# Tuning a minibinder against a Methylobacterium MarR regulator

The surface this binder covers on its target, a MarR family transcriptional regulator from Methylobacterium, is mostly helical and rich in arginine, with scattered hydrophobic and acidic side chains. The binder has three helices, and its second makes most of the contacts.

Target sequence: MAAGPPEDLRRELISQLMETARLLRYYVDRRARDRGMTRAEWLILLRLSEREGLSQVELADLLELRPISLVPLLDRLVRRDWVERRRGIADRRSNHLYLTEAGRAAVAGLDGLREDIARHVVGEPAPHDVRTALSLLRQMKERIKADEPDAALSALMAPDVPVPTEAG

Starting binder: MSDEEKERMLEELQEELFRLYYILDNGDLGEFERHIVLDAILDVIDDMFNIIFDETDEDYEELVELMQRKYRERYGQ

Folding the sequences together gives this model.
Amino acid sequence: MAAGPPEDLRRELISQLMETARLLRYYVDRRARDRGMTRAEWLILLRLSEREGLSQVELADLLELRPISLVPLLDRLVRRDWVERRRGIADRRSNHLYLTEAGRAAVAGLDGLREDIARHVVGEPAPHDVRTALSLLRQMKERIKADEPDAALSALMAPDVPVPTEAG
Amino acid sequence: MSDEEKERMLEELQEELFRLYYILDNGDLGEFERHIVLDAILDVIDDMFNIIFDETDEDYEELVELMQRKYRERYGQ
């Protein structure tokens, strides 16, 4: 690649990426509803299957969920006996989250769903095309991370376009 | 979570959503800012859906359509 792409092509790529991510988010949510859960609940179960014992704050940070959303999600997962809360030993105000046996079974049942979503959305492109797309996405993520060395701080900051708020 | 707390949370989320719809309709947004606002809208709708999912047969698209209709009724569109 002797010169970079035209500026309109760069902007189109960003626009398409953002729109595709929103469409995928919606599609995953619809498919999770077929299994009686929300997308957010599914992501909680997956994260806990990777790292049990997370606090609610840690889990919210990892999932980039708004704290207002997490309480009803966890309440529902606990009611279903998929997640259990254990109070922290050092800080009794903290709740640490664990999968139950039923929760692990529910996560295992989602593996097929994950594969089906990937097959439907990605289809059957040539492996070269997939590798090229992955390479581009990794480079973009690296450029973003390099411009934001404190990713935790960046996650706490509002978007550049302010969201209007009214006093409660 | 009590029914009263859920109702209060849903009211607050609806007001936040309407502010975002208003920015989308009336803001001088570039394409990038438009995407940021649309993502914020989805975040609020997801929060509302996560609160009501267990208590209604309403699906995600029906919730979106309802909120857009309520916004139009309040703001004349």
């Amino acid at each position: 690649m002797a010169a970079g792409p035209p500026e309109d092509l760069r902007r189109e790529l960003i626009s398409q990426l953002m729109e595709t991510a929103r469409l995928l988010r919606y599609y995953v949510d619809r498919r999770a509803r077929d299994r009686g859960m929300t997308r957010a609940e599914w992501l909680i179960l997956l994260r806990l299957s990777e790292r049990e014992g997370l606090s609610q704050v840690e889990l919210a940070d990892l999932l980039e969920l708004r704290p207002i959303s997490l309480v009803p999600l966890l309440d529902r997962l606990v009611r279903r006996d998929w997640v259990e809360r254990r109070r922290g030993i050092a800080d009794r105000r903290s709740n640490h989250l664990y999968l139950t046996e039923a929760g692990r079974a529910a996560v295992a049942g989602l593996d097929g769903l994950r594969e089906d979503i990937a097959r439907h959305v990605v289809g059957e492109p040539a492996p070269h095309d997939v590798r090229t797309a992955l390479s581009l996405l990794r480079q973009m993520k690296e450029r973003i991370k390099a411009d934001e060395p404190d990713a935790a701080l960046s996650a706490l900051m509002a978007p550049d376009v302010p969201v209007p708020t009214e006093a409660g | 979570m009590s029914d009263e707390e859920k109702e209060r949370m849903l009211e607050e989320l609806q007001e936040e959503l309407f502010r975002l719809y208003y920015i989308l309709d009336n803001g001088d947004l570039g394409e990038f800012e438009r995407h940021i606002v649309l993502d914020a809208i989805l975040d609020v709708i997801d929060d509302m859906f996560n609160i009501i999912f267990d208590e209604t047969d309403e699906d995600y698209e029906e919730l979106v359509e309802l909120m857009q209709r309520k916004y139009r009724e309040r703001y004349g569109q």

All structures and outcomes here are computer predictions, with no laboratory measurement behind them. Each design mutates the template, meaning the best binder so far, and is compared with it.

## Leu42→Tyr and Phe49→Tyr

In the binder's second helix, Leu42 rests on target Arg22 and Arg25, and Phe49 on target Arg33 and Thr38. With tyrosine at both, predicted binding is essentially unchanged, so the template stays. Tyr42 trades target Arg25 for Tyr26, while Tyr49 keeps only Thr38. Neither new hydroxyl finds a steady hydrogen bond across the interface.

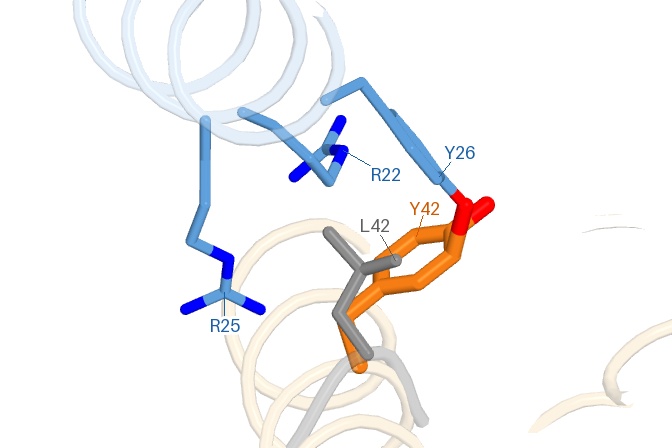
Leu42→Tyr beside target Arg22, Arg25 and Tyr26, with the old side chain gray, the new one orange and target residues blue. Each close-up shows one of several predicted models, with close polar atoms joined by dashes; some don't hold up in repeat predictions, and the text doesn't count them.

## Asp43→Phe and Val44→Met

Binder Asp43 forms a salt bridge with target Arg25, and neighboring Val44 only grazes target Arg66. The pair is predicted to be harmful and is dropped. The model cannot place this binder reliably. Replacing a charge partner with a bulky ring may be the problem, though the methionine could also contribute.

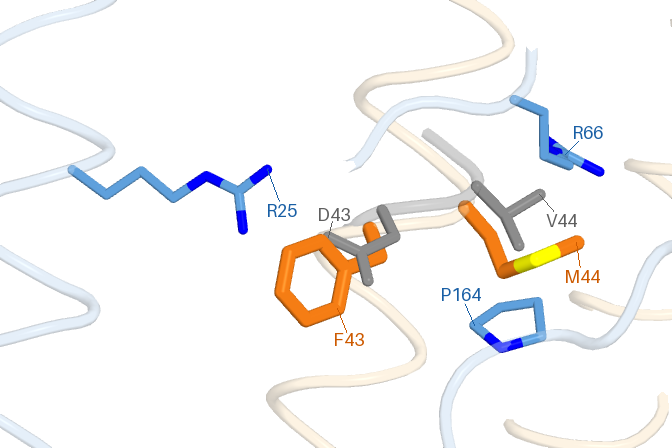
Asp43→Phe and Val44→Met with target Arg25, Arg66 and Pro164.

## Tyr60→Leu

Tyr60, in the binder's third helix, lies against target Tyr26, Asp29 and Arg33. This mutation is predicted to be advantageous and enters the template. Leucine keeps target Tyr26 and Asp29 but leaves Arg33. Nearby, binder Leu42 gains target Tyr26 and binder Phe49 gains target Asp29, suggesting that the smaller hydrophobic side chain lets its neighbors settle closer.

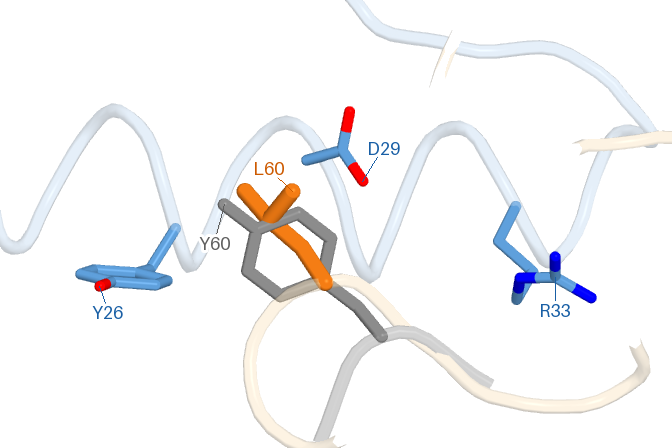
Tyr60→Leu with target Tyr26, Asp29 and Arg33.

## Glu58→Met and Tyr75→Phe

Binder Glu58, in a loop, makes a backbone hydrogen bond with target Arg33, while Tyr75, in the third helix, has no lasting target contact. The design ranks better, and both mutations carry forward. Met58 keeps the backbone bond and Phe75 stays off the interface, so the contacts do not explain the gain.

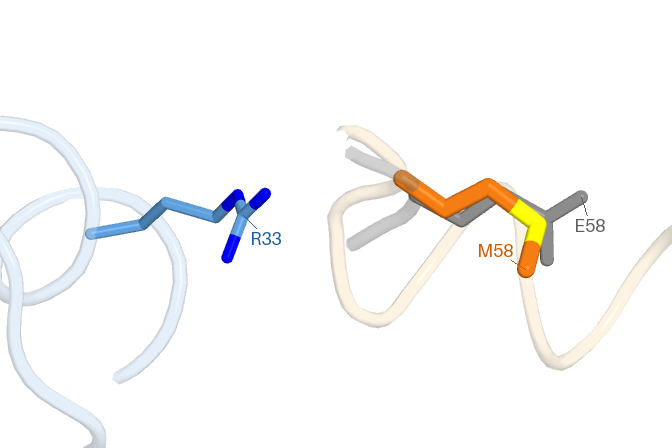
Glu58→Met near target Arg33.

## Met9→Ser and Leu42→Trp

Met9, in the binder's first helix, touches target Ile68, and Leu42 now spans target Arg22, Arg25 and Tyr26. Predicted binding is reduced, and neither mutation is kept. Ser9 still reaches Ile68, but Trp42 loses Arg22, and binder Glu61 loses its salt bridge with target Arg30. Tryptophan may be too bulky here, or serine may cover the isoleucine too poorly.

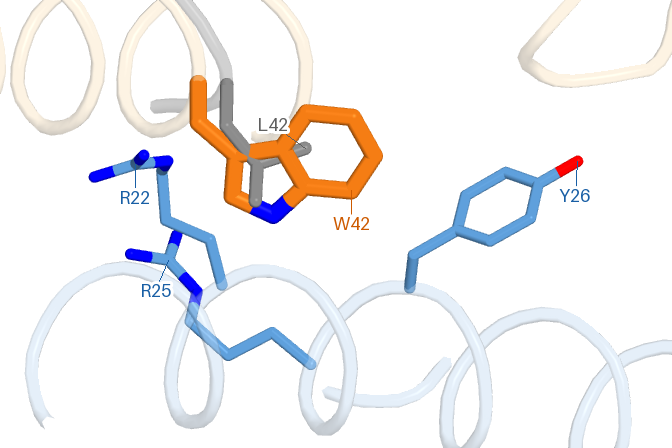
Leu42→Trp with target Arg22, Arg25 and Tyr26.

## His35→Asn and Val64→Thr

His35, in the binder's second helix, hydrogen-bonds to target Ser15 and Arg22 and touches Met18. Val64, in the third, leans on target Tyr26. Together the mutations are predicted to be helpful and join the template. Asn35 retains Met18 and bonds to Arg22 through both side chain and backbone. Thr64, similar in shape to valine, keeps the packing and adds a hydrogen bond to Tyr26. Either small polar residue could account for the gain.

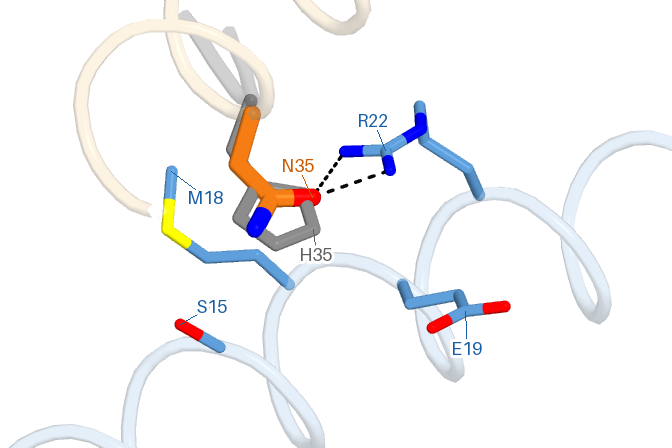
His35→Asn with target Ser15, Met18, Glu19 and Arg22.

## Phe53→Gln and Thr56→Trp

Phe53, late in the binder's second helix, covers target Arg33, Gly36, Met37, Thr38 and Arg76. Binder loop residue Thr56 makes a backbone hydrogen bond with Arg33. The pair is predicted to be tolerated but is not adopted. Gln53 keeps only Thr38 and Arg76, and Trp56 makes no stable contact. New salt bridges, including binder Asp54 to target Arg76 and binder Asp57 to target Arg33, may offset the lost packing.

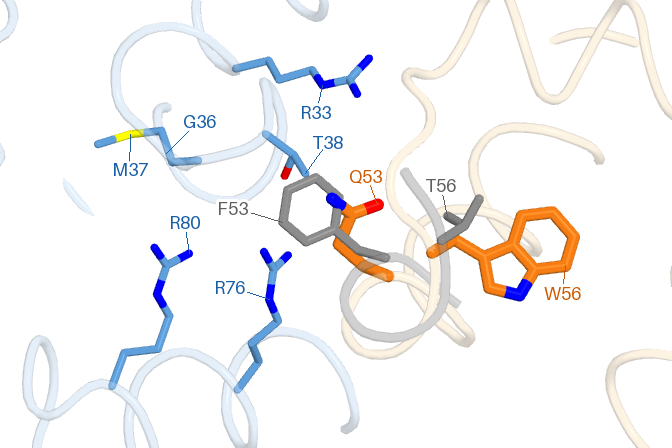
Phe53→Gln and Thr56→Trp with target Arg33, Gly36, Met37, Thr38, Arg76 and Arg80.

## Phe53→Leu and Leu60→Asp

Binder Phe53 covers the patch around target Thr38, while binder Leu60 sits on target Tyr26 and Asp29. This design ranks far worse and is discarded, with no trustworthy pose to inspect. Since position 53 accepted glutamine in the previous design, suspicion falls on Asp60, which would put a negative charge beside target Asp29.

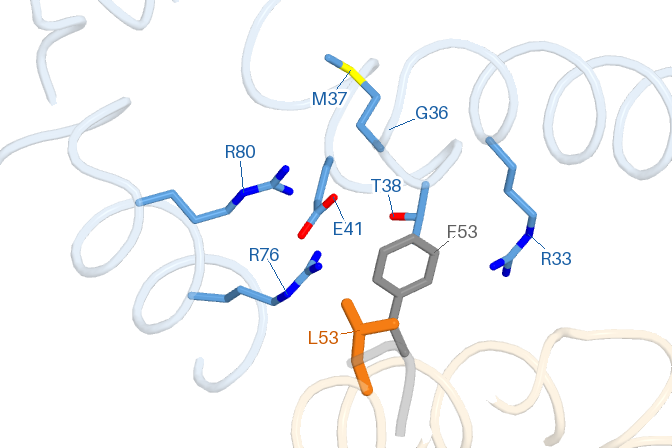
Phe53→Leu with target Arg33, Gly36, Met37, Thr38, Glu41, Arg76 and Arg80.

## Phe32→Tyr

Early in the binder's second helix, Phe32 contacts hydrophobic target residues Ile14 and Met18. Adding a hydroxyl is predicted to be harmless, and the template keeps phenylalanine. Tyr32 holds Met18 but lets go of Ile14, so that contact appears dispensable.

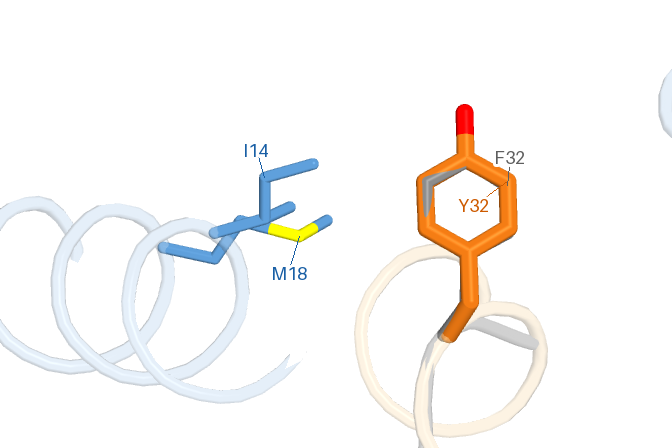
Phe32→Tyr with target Ile14 and Met18, the old binder overlaid on the new pose.

## Asp46→Glu and Phe49→Tyr

Midway along the binder's second helix, Asp46 pairs with target Arg39 but sits close to the like-charged target Asp29. Binder Phe49 lies on Asp29 and Thr38. Predicted binding is improved, and this becomes the template.

The longer Glu46 bridges target Arg25 and Arg39, and the close approach to Asp29 disappears. Tyr49 keeps the ring packing and adds hydrogen bonds to target Asp29 and Arg33. It lacked those bonds when paired with Tyr42 in the starting binder, so its value may depend on its neighbors. The credit cannot be divided between these mutations.

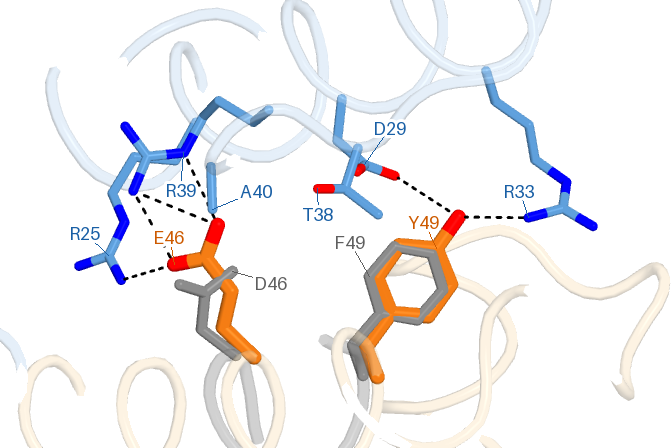
Asp46→Glu and Phe49→Tyr with target Arg25, Asp29, Arg33, Thr38, Arg39 and Ala40.

## Glu46→Leu and Asp57→Gly

Binder Glu46 holds target Arg25 and Arg39, and binder loop residue Asp57 makes a backbone hydrogen bond with target Arg33. The combination is predicted to be severely damaging and is rejected. Leu46 loses its salt bridges and merely brushes target Asp29. Gly57 hardly reaches Arg33, and binder Thr56 loses its bond there too. Removing the charge between the arginines is a likely cause, perhaps compounded by a more flexible loop.

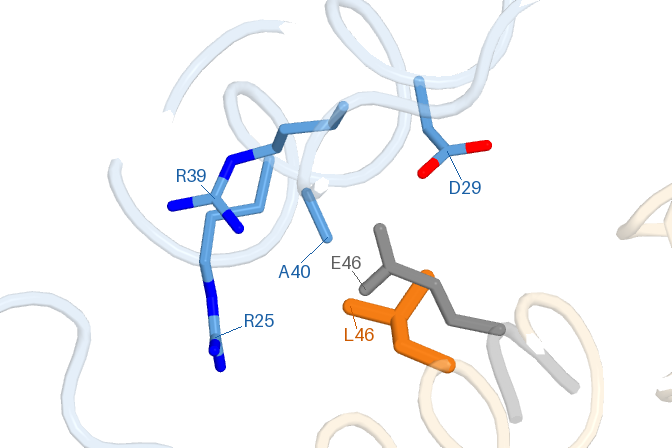
Glu46→Leu with target Arg25, Asp29, Arg39 and Ala40.

## Asp47→Ser and Leu60→Lys

Asp47, in the binder's second helix, forms a salt bridge with target Arg66, and binder Leu60 nestles against target Tyr26 and Asp29. The result ranks worse, leaving the template in place. Ser47 gives up its bridge. Lys60 gains one with Asp29 but comes near the positive target Arg39, while binder Tyr49 loses its hydrogen bond to Asp29. A new charge pair may not repay the disruption around it.

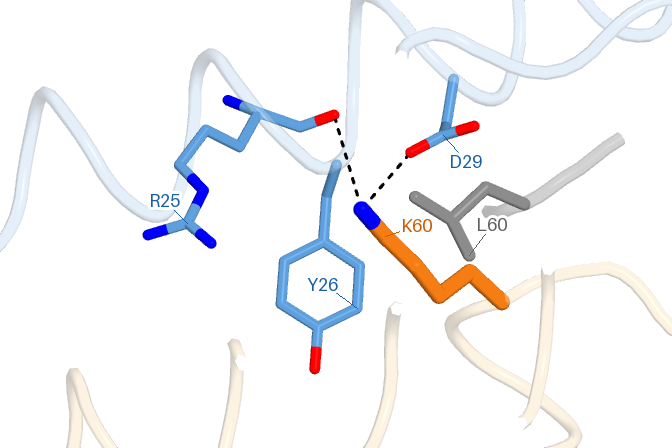
Leu60→Lys with target Arg25, Tyr26 and Asp29.

## Met1→Trp and Asn35→Trp

The binder's N-terminal Met1 touches target Pro72, while Asn35 bonds to target Ser15 and Arg22 and rests on Met18. The tryptophans are predicted to be harmful and are not retained. Trp1 spreads over target Ile68, Val71 and Pro72, and the binder's first helix picks up the target's C-terminal tail. However, Trp35 loses Arg22, and nearby binder Phe32 and Leu38 lose packing. The large ring probably displaces its neighbors, though Trp1 may share the blame.

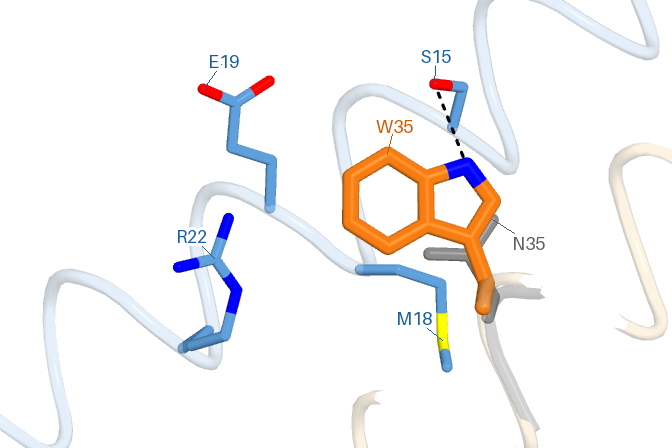
Asn35→Trp with target Ser15, Met18, Glu19 and Arg22, the old binder overlaid on the new pose.

## Leu13→Glu and Leu42→Ile

Leu13, in the binder's first helix, scarcely touches target Arg66, while Leu42 packs against target Arg22, Arg25 and Tyr26. Predicted binding is reduced, so both leucines stay. Glu13 gains a salt bridge with Arg66, and Ile42 keeps leucine's partners, so the contacts offer little explanation. Isoleucine's lower helix propensity, or poorer packing within the binder around Glu13, could be responsible.

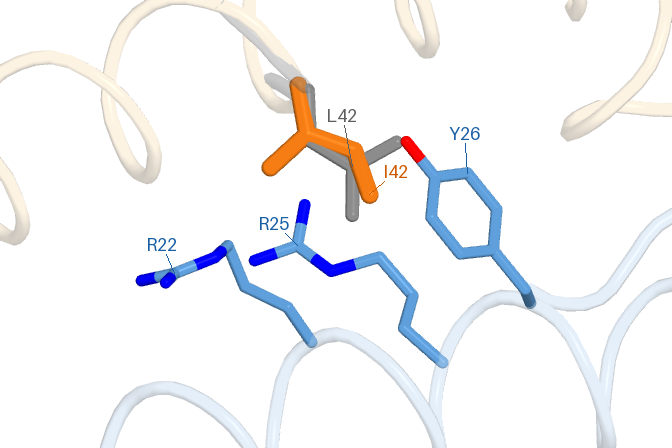
Leu42→Ile with target Arg22, Arg25 and Tyr26.

## Asp43→Asn and Phe53→Met

Binder Asp43 pairs with target Arg25, and binder Phe53 covers target Arg33, Gly36, Met37, Thr38 and Arg76. This design ranks about level with the template, which stands. Asn43 replaces the salt bridge with a hydrogen bond, suggesting that a neutral polar partner can suffice. Met53 keeps Thr38 and Arg76 and shifts toward target Glu41 and Leu73, apparently an adequate alternative.

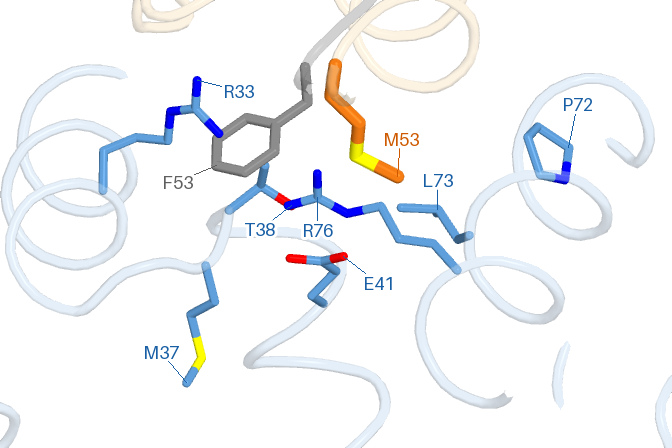
Phe53→Met with target Arg33, Met37, Thr38, Glu41, Pro72, Leu73 and Arg76.

## The best design

The best binder combines His35→Asn, Asp46→Glu, Phe49→Tyr, Glu58→Met, Tyr60→Leu, Val64→Thr and Tyr75→Phe. It ranks far better than the start, and its interface is predicted with confidence.

Final binder: MSDEEKERMLEELQEELFRLYYILDNGDLGEFERNIVLDAILDVIEDMYNIIFDETDMDLEELTELMQRKYRERFGQ

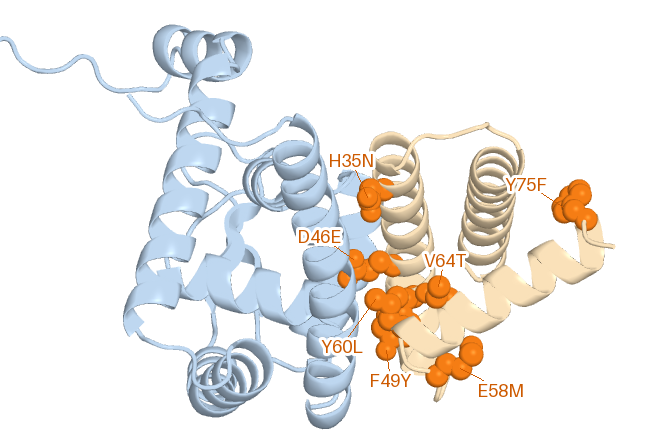
The whole final complex, with the target pale blue, the binder pale orange and side chains that differ from the start as orange spheres.

## What this target wants

The predictions favor a helix that presents acidic side chains to the target's arginines. Binder Asp39 meets target Arg22, Asp43 meets Arg25, Glu46 spans Arg25 and Arg39, Asp47 meets Arg66, and Asp54 meets Arg79. Position 43 also appears to accept asparagine.

Around target Tyr26 and Asp29, they favor leucine at binder positions 42 and 60, with hydrogen bonds from binder Tyr49 and Thr64. A small polar residue suits binder position 35, facing target Ser15 and Arg22, and the backbone of binder residues 56 to 58 holds target Arg33. Binder positions 32 and 53 supply packing but look more forgiving.

Designs rank worse with hydrophobic replacements at binder positions 43 or 46, serine at 47, either charge at 60, tryptophan at 35 or 42, or isoleucine at 42. Each came with a second mutation, so these are provisional warnings. Overall, the predictions favor well-placed charges and snug packing over added bulk.